The target was a bacterial transposase-like protein: MYQTAYHVVWCPKYRRRILTGDVAQTLGSLLAEICAERGYAVLTKEIQPDHIHLFLSFPPSESIANVVRVLKGATARKLFVAHPELKQTLWDGHLWSPSYYVGTAGNVSAEIIRKYIERTEHIKGRR

The starting design was an 85-residue minibinder: DEEIARELLALALRIMDALDDAIDEARERGEVLVESPEVRRVALEANRRLRRFHRENGLGSKPLIDFDDDETSDEAFERFVESLR

Backbone model:
Amino acid sequence: MYQTAYHVVWCPKYRRRILTGDVAQTLGSLLAEICAERGYAVLTKEIQPDHIHLFLSFPPSESIANVVRVLKGATARKLFVAHPELKQTLWDGHLWSPSYYVGTAGNVSAEIIRKYIERTEHIKGRR
Amino acid sequence: DEEIARELLALALRIMDALDDAIDEARERGEVLVESPEVRRVALEANRRLRRFHRENGLGSKPLIDFDDDETSDEAFERFVESLR
Repeated sequence: MYQTAYHVVWCPKYRRRILTGDVAQTLGSLLAEICAERGYAVLTKEIQPDHIHLFLSFPPSESIANVVRVLKGATARKLFVAHPELKQTLWDGHLWSPSYYVGTAGNVSAEIIRKYIERTEHIKGRR
Repeated sequence: DEEIARELLALALRIMDALDDAIDEARERGEVLVESPEVRRVALEANRRLRRFHRENGLGSKPLIDFDDDETSDEAFERFVESLR
């Protein structure tokens, strides 16, 4: 069965730069676990300090909106349990910002975006 | 094209920041998001800018808000707000 691949981007609340070190490692593991349980294929993932990129496919019975809602909810809950110190910087209890970007994989490849993001994060700009 | 990808990401992040601010303000006021004129306006403008960027740069598109040919902007906005729950 052929599935459309989606490029999804979302951010921590207030675009806090919290997705580093052990937090980033835990998030990557959680995404893999949740996607495996739900039957979502993670084609590529890239975790940056203040946003993430996922290239995903999933069964036609699912919508991208529902998949994103599931992933944000489950990762937020589990990440706060694993790293309770995050509540000090995210005191209102929201890990993720509410919006997300979505596009199809045919418009931008994961490799091109990953390379761009790595270069941008090493430029002197602050987020 | 790497430059196009850079511009797309920068645009997407700026749009998400603006949309997130509008959503946060609506929620702080206790507004139902589907009934918030400001969230609607910002979301539809964001989708328009991203779709235009995709079109002008020869990218395939699946917009932030999914439209079919016969839907109104209000129906598309309601689906988008539903996706934020």

The site combined strand residues of the target, including His51, His53 and Ser99 to Tyr101, with the basic loop residues Lys13 and Arg15 and a helix bearing Tyr116. The binder laid its first helix across this surface, with Met16 against target Ser99, Tyr100 and Tyr101 and Asp20 hydrogen-bonded to target Ser97 and Ser99.

All structures here were computed, and outcomes reflect predicted interface scores rather than measured affinities. Each round mutated the template, meaning the best design so far, and mutations always refer to the binder.

In round 1, Glu2Gln + Asp68Leu made the design a far better predicted binder than the starting template. Binder Asp68, in a loop, had made no stable contact. Leucine packed against target Val68, Arg69 and Tyr100, and its backbone hydrogen-bonded to that of target Pro98. Position 2 traded a salt bridge with target Arg119 for packing on target Tyr116, and the pose shifted. Covering nonpolar surface with leucine plausibly helped, although neither mutation was tested alone. This design became the template.

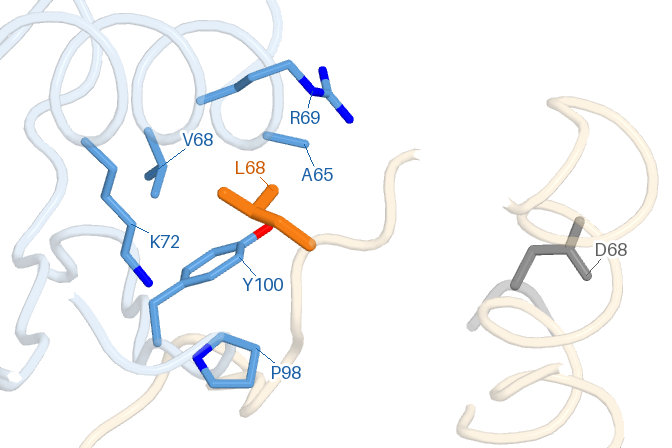
Asp68Leu near target Val68, Arg69, Pro98 and Tyr100, with the old binder laid onto the new pose; the old side chain is gray, the new one orange and target residues blue. Here and below, any dashes link polar atoms that lie close in one sampled model; the description keeps to bonds found in a majority of the models.

In round 2, the predicted interface score for Arg6Ile + Met16Ala + Phe67Tyr was far worse than the template's. Binder Met16 had reached target Val9, Ser99, Tyr100 and Tyr101, whereas alanine only grazed Ser99. Binder Ile6 nearly lost target Tyr116, while Tyr67, in the binder's strand, kept target Pro98 and added Ser99. The pose shifted, and reduced packing along the first helix was a likely cost.

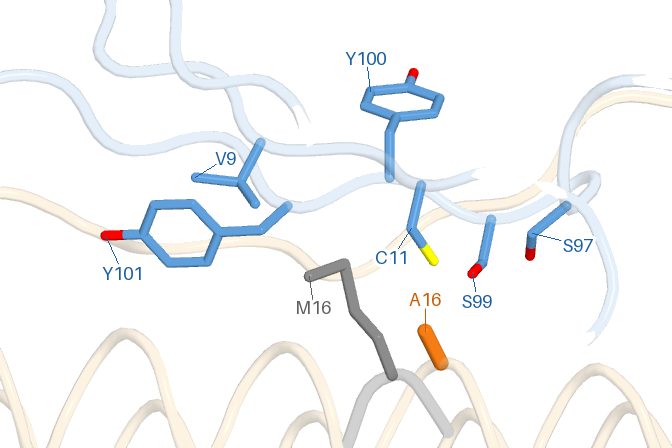
Met16Ala beside target Val9, Ser99, Tyr100 and Tyr101.

Once Arg6Gln + Asp20Met + Ile65Leu was introduced in round 3, predicted binding became far weaker. The complex could not be modelled reliably, so its contacts were unknown. Binder Asp20 had hydrogen-bonded to target Ser97 and to both the side chain and backbone of target Ser99, an arrangement methionine was unlikely to reproduce.

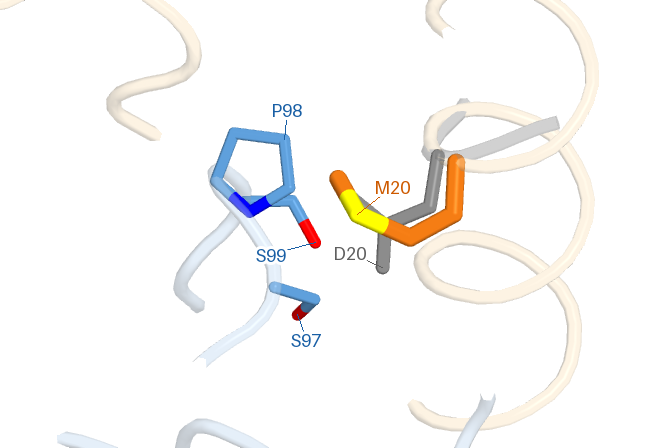
Asp20Met laid onto the template's pose, beside target Ser97, Pro98 and Ser99.

Relative to the template, Asp17Trp + Ile23Leu + Phe67Met in round 4 gave a far poorer predicted binder. Binder Trp17 still touched target Arg15 and made a backbone hydrogen bond with it, but could not keep aspartate's salt bridge. Binder Leu23 preserved packing on target Pro98, whereas Met67 only brushed that proline, on which the phenylalanine had rested. Either loss may have mattered.

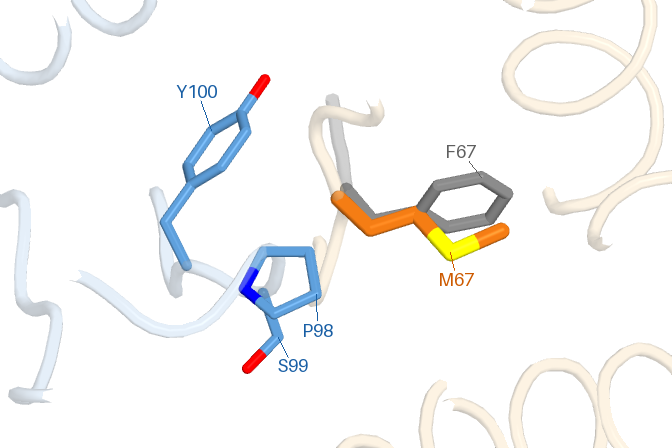
Phe67Met beside target Pro98, Ser99 and Tyr100.

In round 5, the computed score for Met16Leu + Leu68Tyr was worse than the template's. Binder Leu16 touched the same residues as methionine. Binder Tyr68 kept its backbone bond and its contact with target Arg69, but left target Val68 and Tyr100 for Lys72. The larger ring may have fitted that nonpolar patch less well.

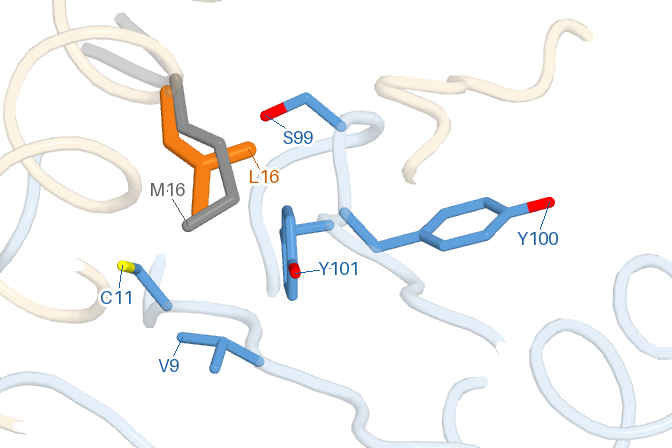
Met16Leu beside target Val9, Ser99, Tyr100 and Tyr101.

With Leu9Asn + Ile23Phe + Leu64Asp in round 6, predicted binding became neither clearly tighter nor weaker, and the template stayed. Binder Asn9 replaced packing on target His53 with a hydrogen bond, and Phe23 touched target Ser99 as well as Pro98. Binder Asp64 lost packing on target Val102 but kept their backbone hydrogen bond, which needs no particular side chain. Gains and losses may have cancelled.

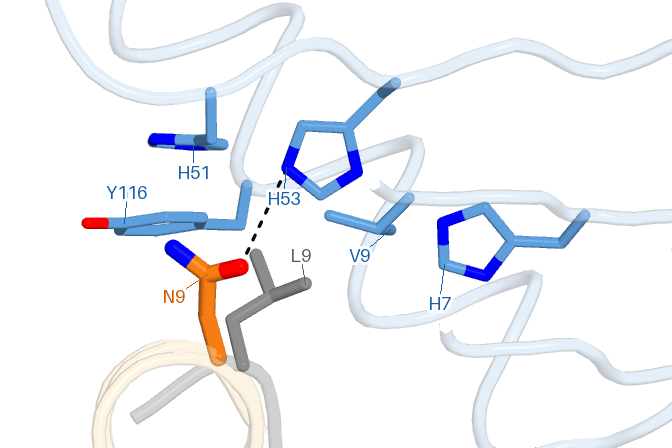
Leu9Asn beside target His51, His53 and Tyr116.

In round 7, Met16Ala + Asp17Arg + Asp20Gln made the design a far poorer predicted binder than the template. No dependable pose emerged. The mutations removed the methionine that lay on the target strand, put a positive charge where aspartate had paired with target Arg15, and neutralized position 20. Any of these could have unseated the first helix.

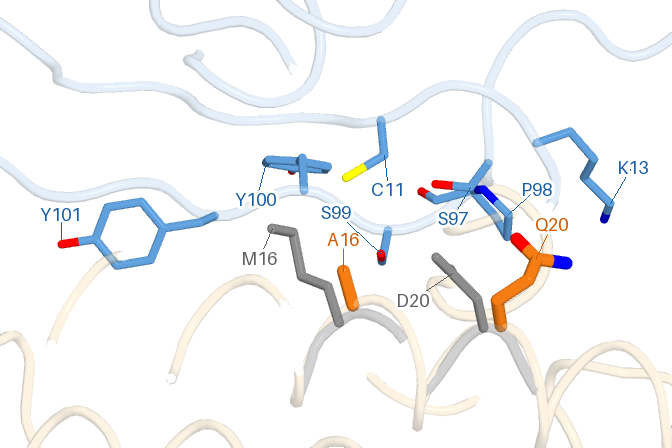
Met16Ala and Asp20Gln laid onto the template's pose, near target Lys13 and Ser97 to Tyr101.

In round 8, Leu19Ala + Asp24Asn had a worse predicted score than the template. Binder Leu19 had only skimmed target Ser99, and alanine made no lasting contact. Binder Asp24 had formed a salt bridge with target Lys13, which neutral asparagine scarcely touched. The lost charge pair seemed the likelier cause.

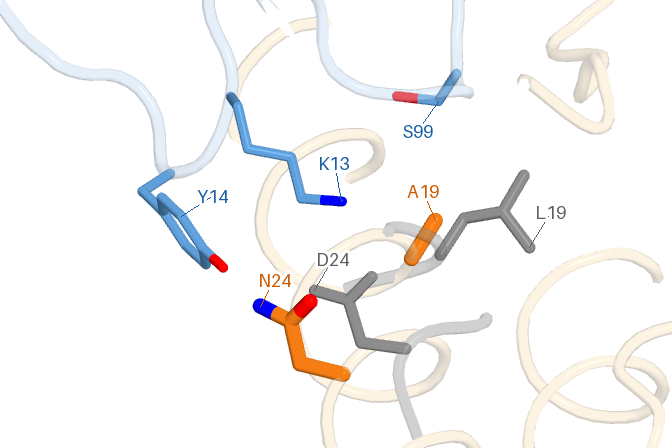
Asp24Asn and Leu19Ala near target Lys13, Tyr14 and Ser99.

Once Met16Asn + Asp17Gly was introduced in round 9, the design was predicted to bind more weakly. Binder Asn16 made a backbone hydrogen bond with target Ser99 and still touched Tyr100, but no longer reached target Val9 or Tyr101. Glycine gave up the salt bridge with target Arg15 and, being flexible, may also have destabilized the helix.

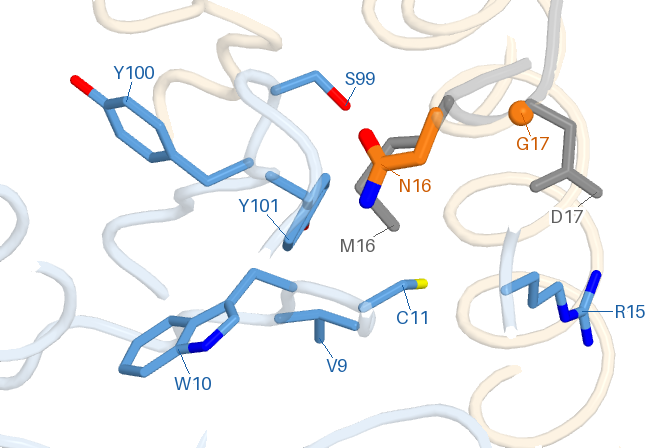
Met16Asn and Asp17Gly near target Val9, Arg15 and Ser99 to Tyr101.

Relative to the template, Leu9Thr + Leu13Thr in round 10 gave a roughly equivalent predicted binder and was not carried forward. Binder Thr9 kept target His53 and added His51. Binder Thr13 kept target His51 and hydrogen-bonded to target Arg15, where leucine had packed. This polar part of the site apparently accepted small hydroxyl-bearing side chains as readily as leucines.

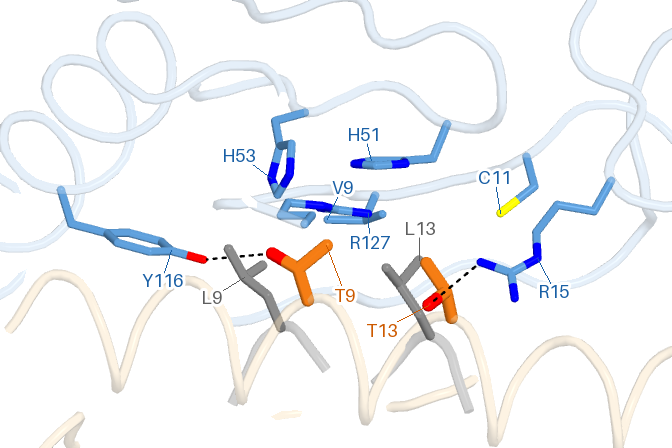
Leu13Thr and Leu9Thr near target Arg15, His51 and His53.

In round 11, the predicted score for Gln2Glu + Ile65Leu + Leu68Asp was far worse than the template's. Binder Glu2 recovered its salt bridge with target Arg119, but binder positions 65 and 68 lost their contacts. The pose shifted, and binder Asp66 lost its backbone pairing with target Tyr100. This supported the reading of round 1, though Ile65Leu may have shared the blame.

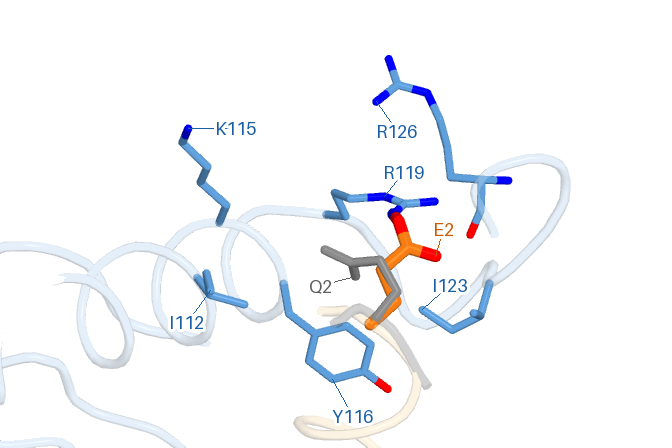
Gln2Glu near target Ile112, Tyr116 and Arg119.

With Asp1Ile + Leu13Tyr + Asp66Met in round 12, modelled binding became far weaker. Binder Ile1 packed against target Ile112, and Tyr13 hydrogen-bonded to target His51 and His53 but left Arg15. Binder Met66 kept the backbone pairing with target Tyr100 while losing aspartate's additional hydrogen bond to it. These modest exchanges did not readily explain so large a drop.

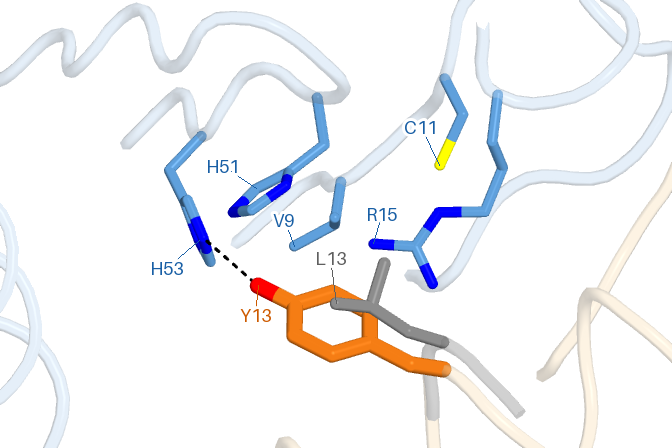
Leu13Tyr beside target Arg15, His51 and His53.

In round 13, Arg6Glu + Leu13Met + Leu50Phe made the design a poorer predicted binder than the template. Each position kept its target partners: Tyr116 for 6, Arg15 and His51 for 13, and Tyr101 for 50, in the second helix. Binder Met16 lost target Val9 and binder Asp17 stopped packing against target Arg15, but the contacts identified no clear culprit.

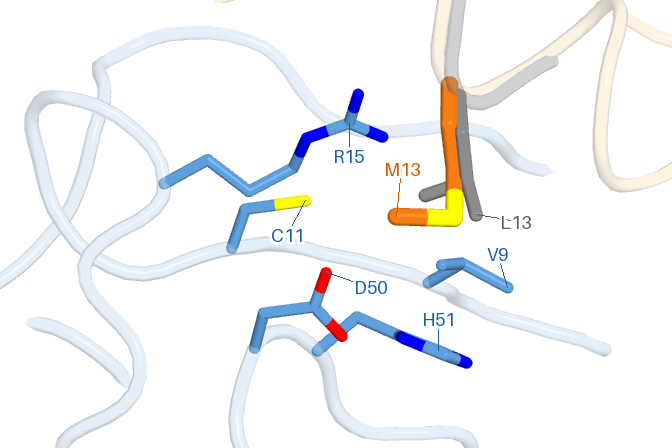
Leu13Met beside target Val9, Arg15 and His51.

In round 14, the computed score for Asp20Leu + Leu64Glu + Asp66Gly was far worse than the template's. The binder could not be placed with confidence. Leucine could not accept the target serines' hydrogen bonds, and the other mutations may have loosened the binder strand that had paired with target Tyr100 and Val102.

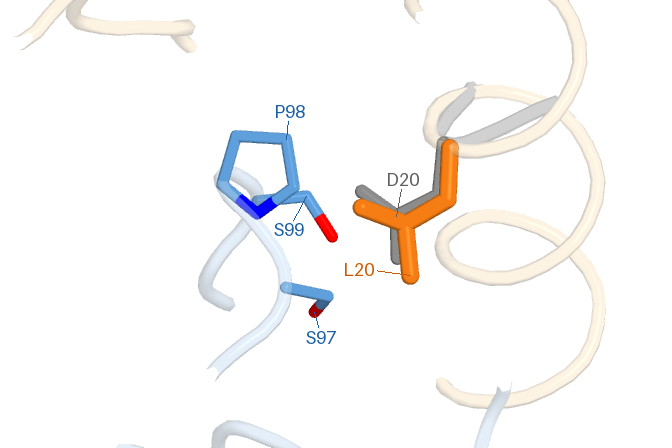
Asp20Leu laid onto the template's pose, beside target Ser97, Pro98 and Ser99.

Once Arg6His + Asp20Leu was introduced in round 15, predicted binding became far weaker. The pose was again uncertain, although the binder's strand was unmutated. Binder Arg6 had rested on target Tyr116, but variants with isoleucine or glutamate there had still docked. Suspicion therefore fell on losing the carboxylate at position 20.

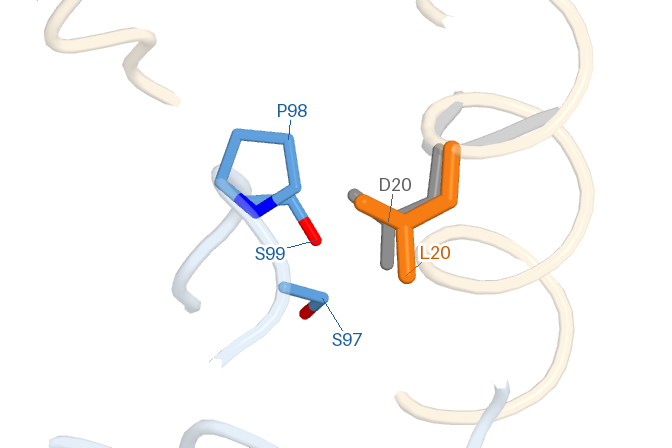
Asp20Leu near target Ser97 to Ser99, with the variant superimposed on the template's pose.

Relative to the template, Leu9Ile + Leu19His + Asp20Glu in round 16 gave a better predicted binder. Binder Ile9 kept target His53 and added Ile113 and Tyr116. The longer Glu20 left the target serines, forming a salt bridge with target Lys13 and a hydrogen bond to the backbone of target Tyr14. Binder His19 hydrogen-bonded to target Ser99, perhaps taking over part of aspartate's former role. The contributions could not be separated, and all three mutations entered the new template.

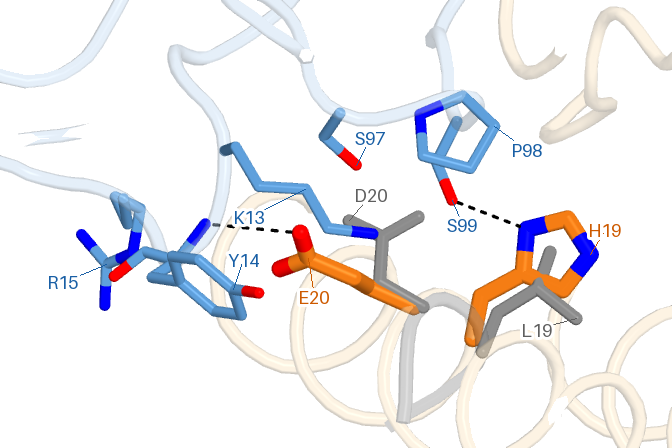
Asp20Glu and Leu19His near target Lys13, Tyr14, Ser97 and Ser99.

In round 17, His19Leu + Leu59Ile + Ile65Leu had a worse predicted score than this new template. Binder Leu19 lost the hydrogen bond to target Ser99, loop residue Ile59 hardly reached target Ser109, and strand residue Leu65 left target Tyr101. The pose shifted, and binder Glu20 exchanged target Lys13 for Ser97, suggesting that positions 19 and 20 might act together.

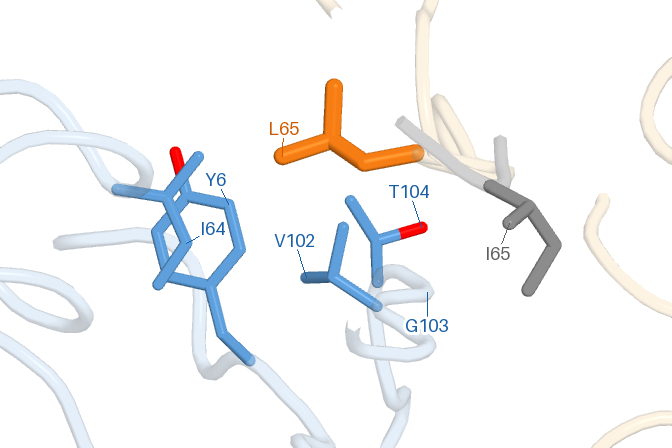
Ile65Leu near target Val102, Gly103 and Thr104, with the old binder laid onto the new pose.

With Glu38Leu + Asp66Thr in round 18, the design was predicted to bind far more weakly. Position 38, in the binder's second helix, had no persistent target contact before or after. Binder Thr66 kept both backbone pairing and packing with target Tyr100. Contacts at the mutated positions thus left the result unexplained.

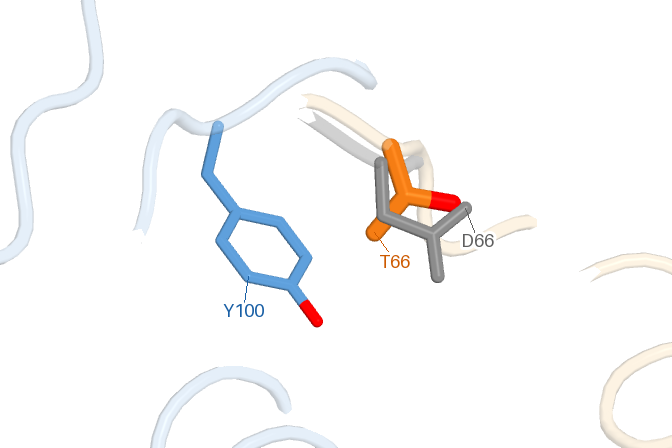
Asp66Thr beside target Tyr100.

In round 19, Arg14Glu + Asp66Thr made the design a poorer predicted binder than the template. Neither residue at binder position 14 engaged the target, and binder Thr66 again held target Tyr100. The recurrence of Asp66Thr suggested that it carried a cost, but the contacts offered no mechanism.

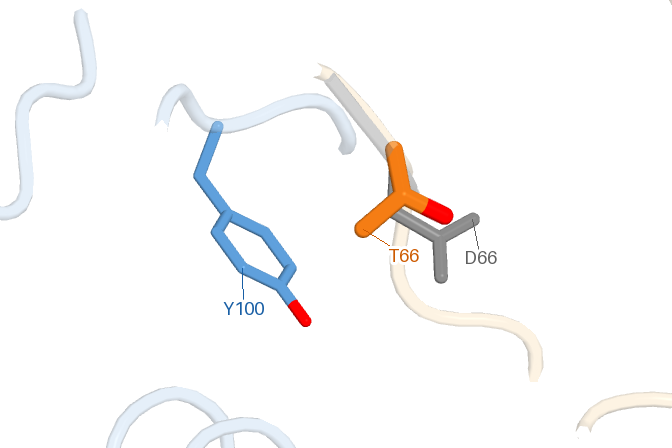
Asp66Thr and the neighbouring target residue Tyr100.

The best design overall came from round 16: DQEIARELIALALRIMDAHEDAIDEARERGEVLVESPEVRRVALEANRRLRRFHRENGLGSKPLIDFLDDETSDEAFERFVESLR

It carried Glu2Gln + Leu9Ile + Leu19His + Asp20Glu + Asp68Leu, had a confidently modelled interface, and was predicted to bind far better than the starting design.

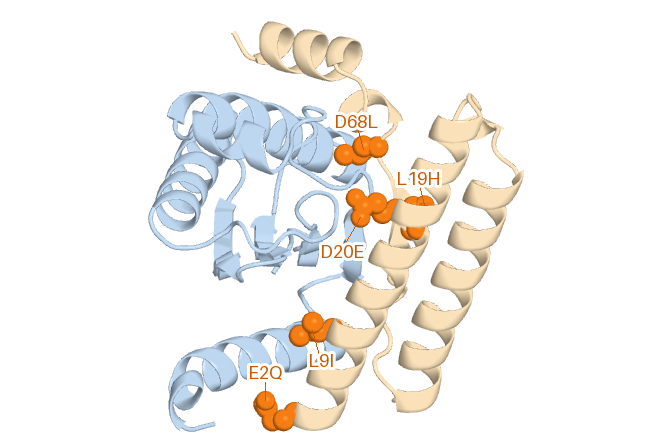
The final complex, with the target pale blue, the binder pale orange and the side chains that differ from the start as orange spheres.

The predictions favored a binder that met this target with a helix and a paired strand. On the helix, the strongest pattern was an acid at position 20, either aspartate facing the target serines or, in the best design, glutamate reaching target Lys13 while binder His19 bonded to target Ser99. Every variant with a neutral residue at 20 lacked a reliable pose. The favored designs also kept methionine at 16, spanning target Val9 and Ser99 to Tyr101, and aspartates at 17 and 24, opposite target Arg15 and Lys13. Position 9 was more forgiving, accepting aliphatic or small polar residues, and 13 tolerated threonine.

Along the binder's strand and the following loop, the predictions favored backbone pairing through positions 64, 66 and 68, with Ile65 against target Tyr101, aspartate at 66, Phe67 against target Pro98 and Leu68 on the patch around target Val68 and Tyr100. They disfavored variants that removed the helix acids facing the basic loop, shortened Met16, enlarged Leu13 or replaced these residues at 65 to 68. Because mutations always came in groups, each of these preferences remained an inference, firmest where several rounds agreed.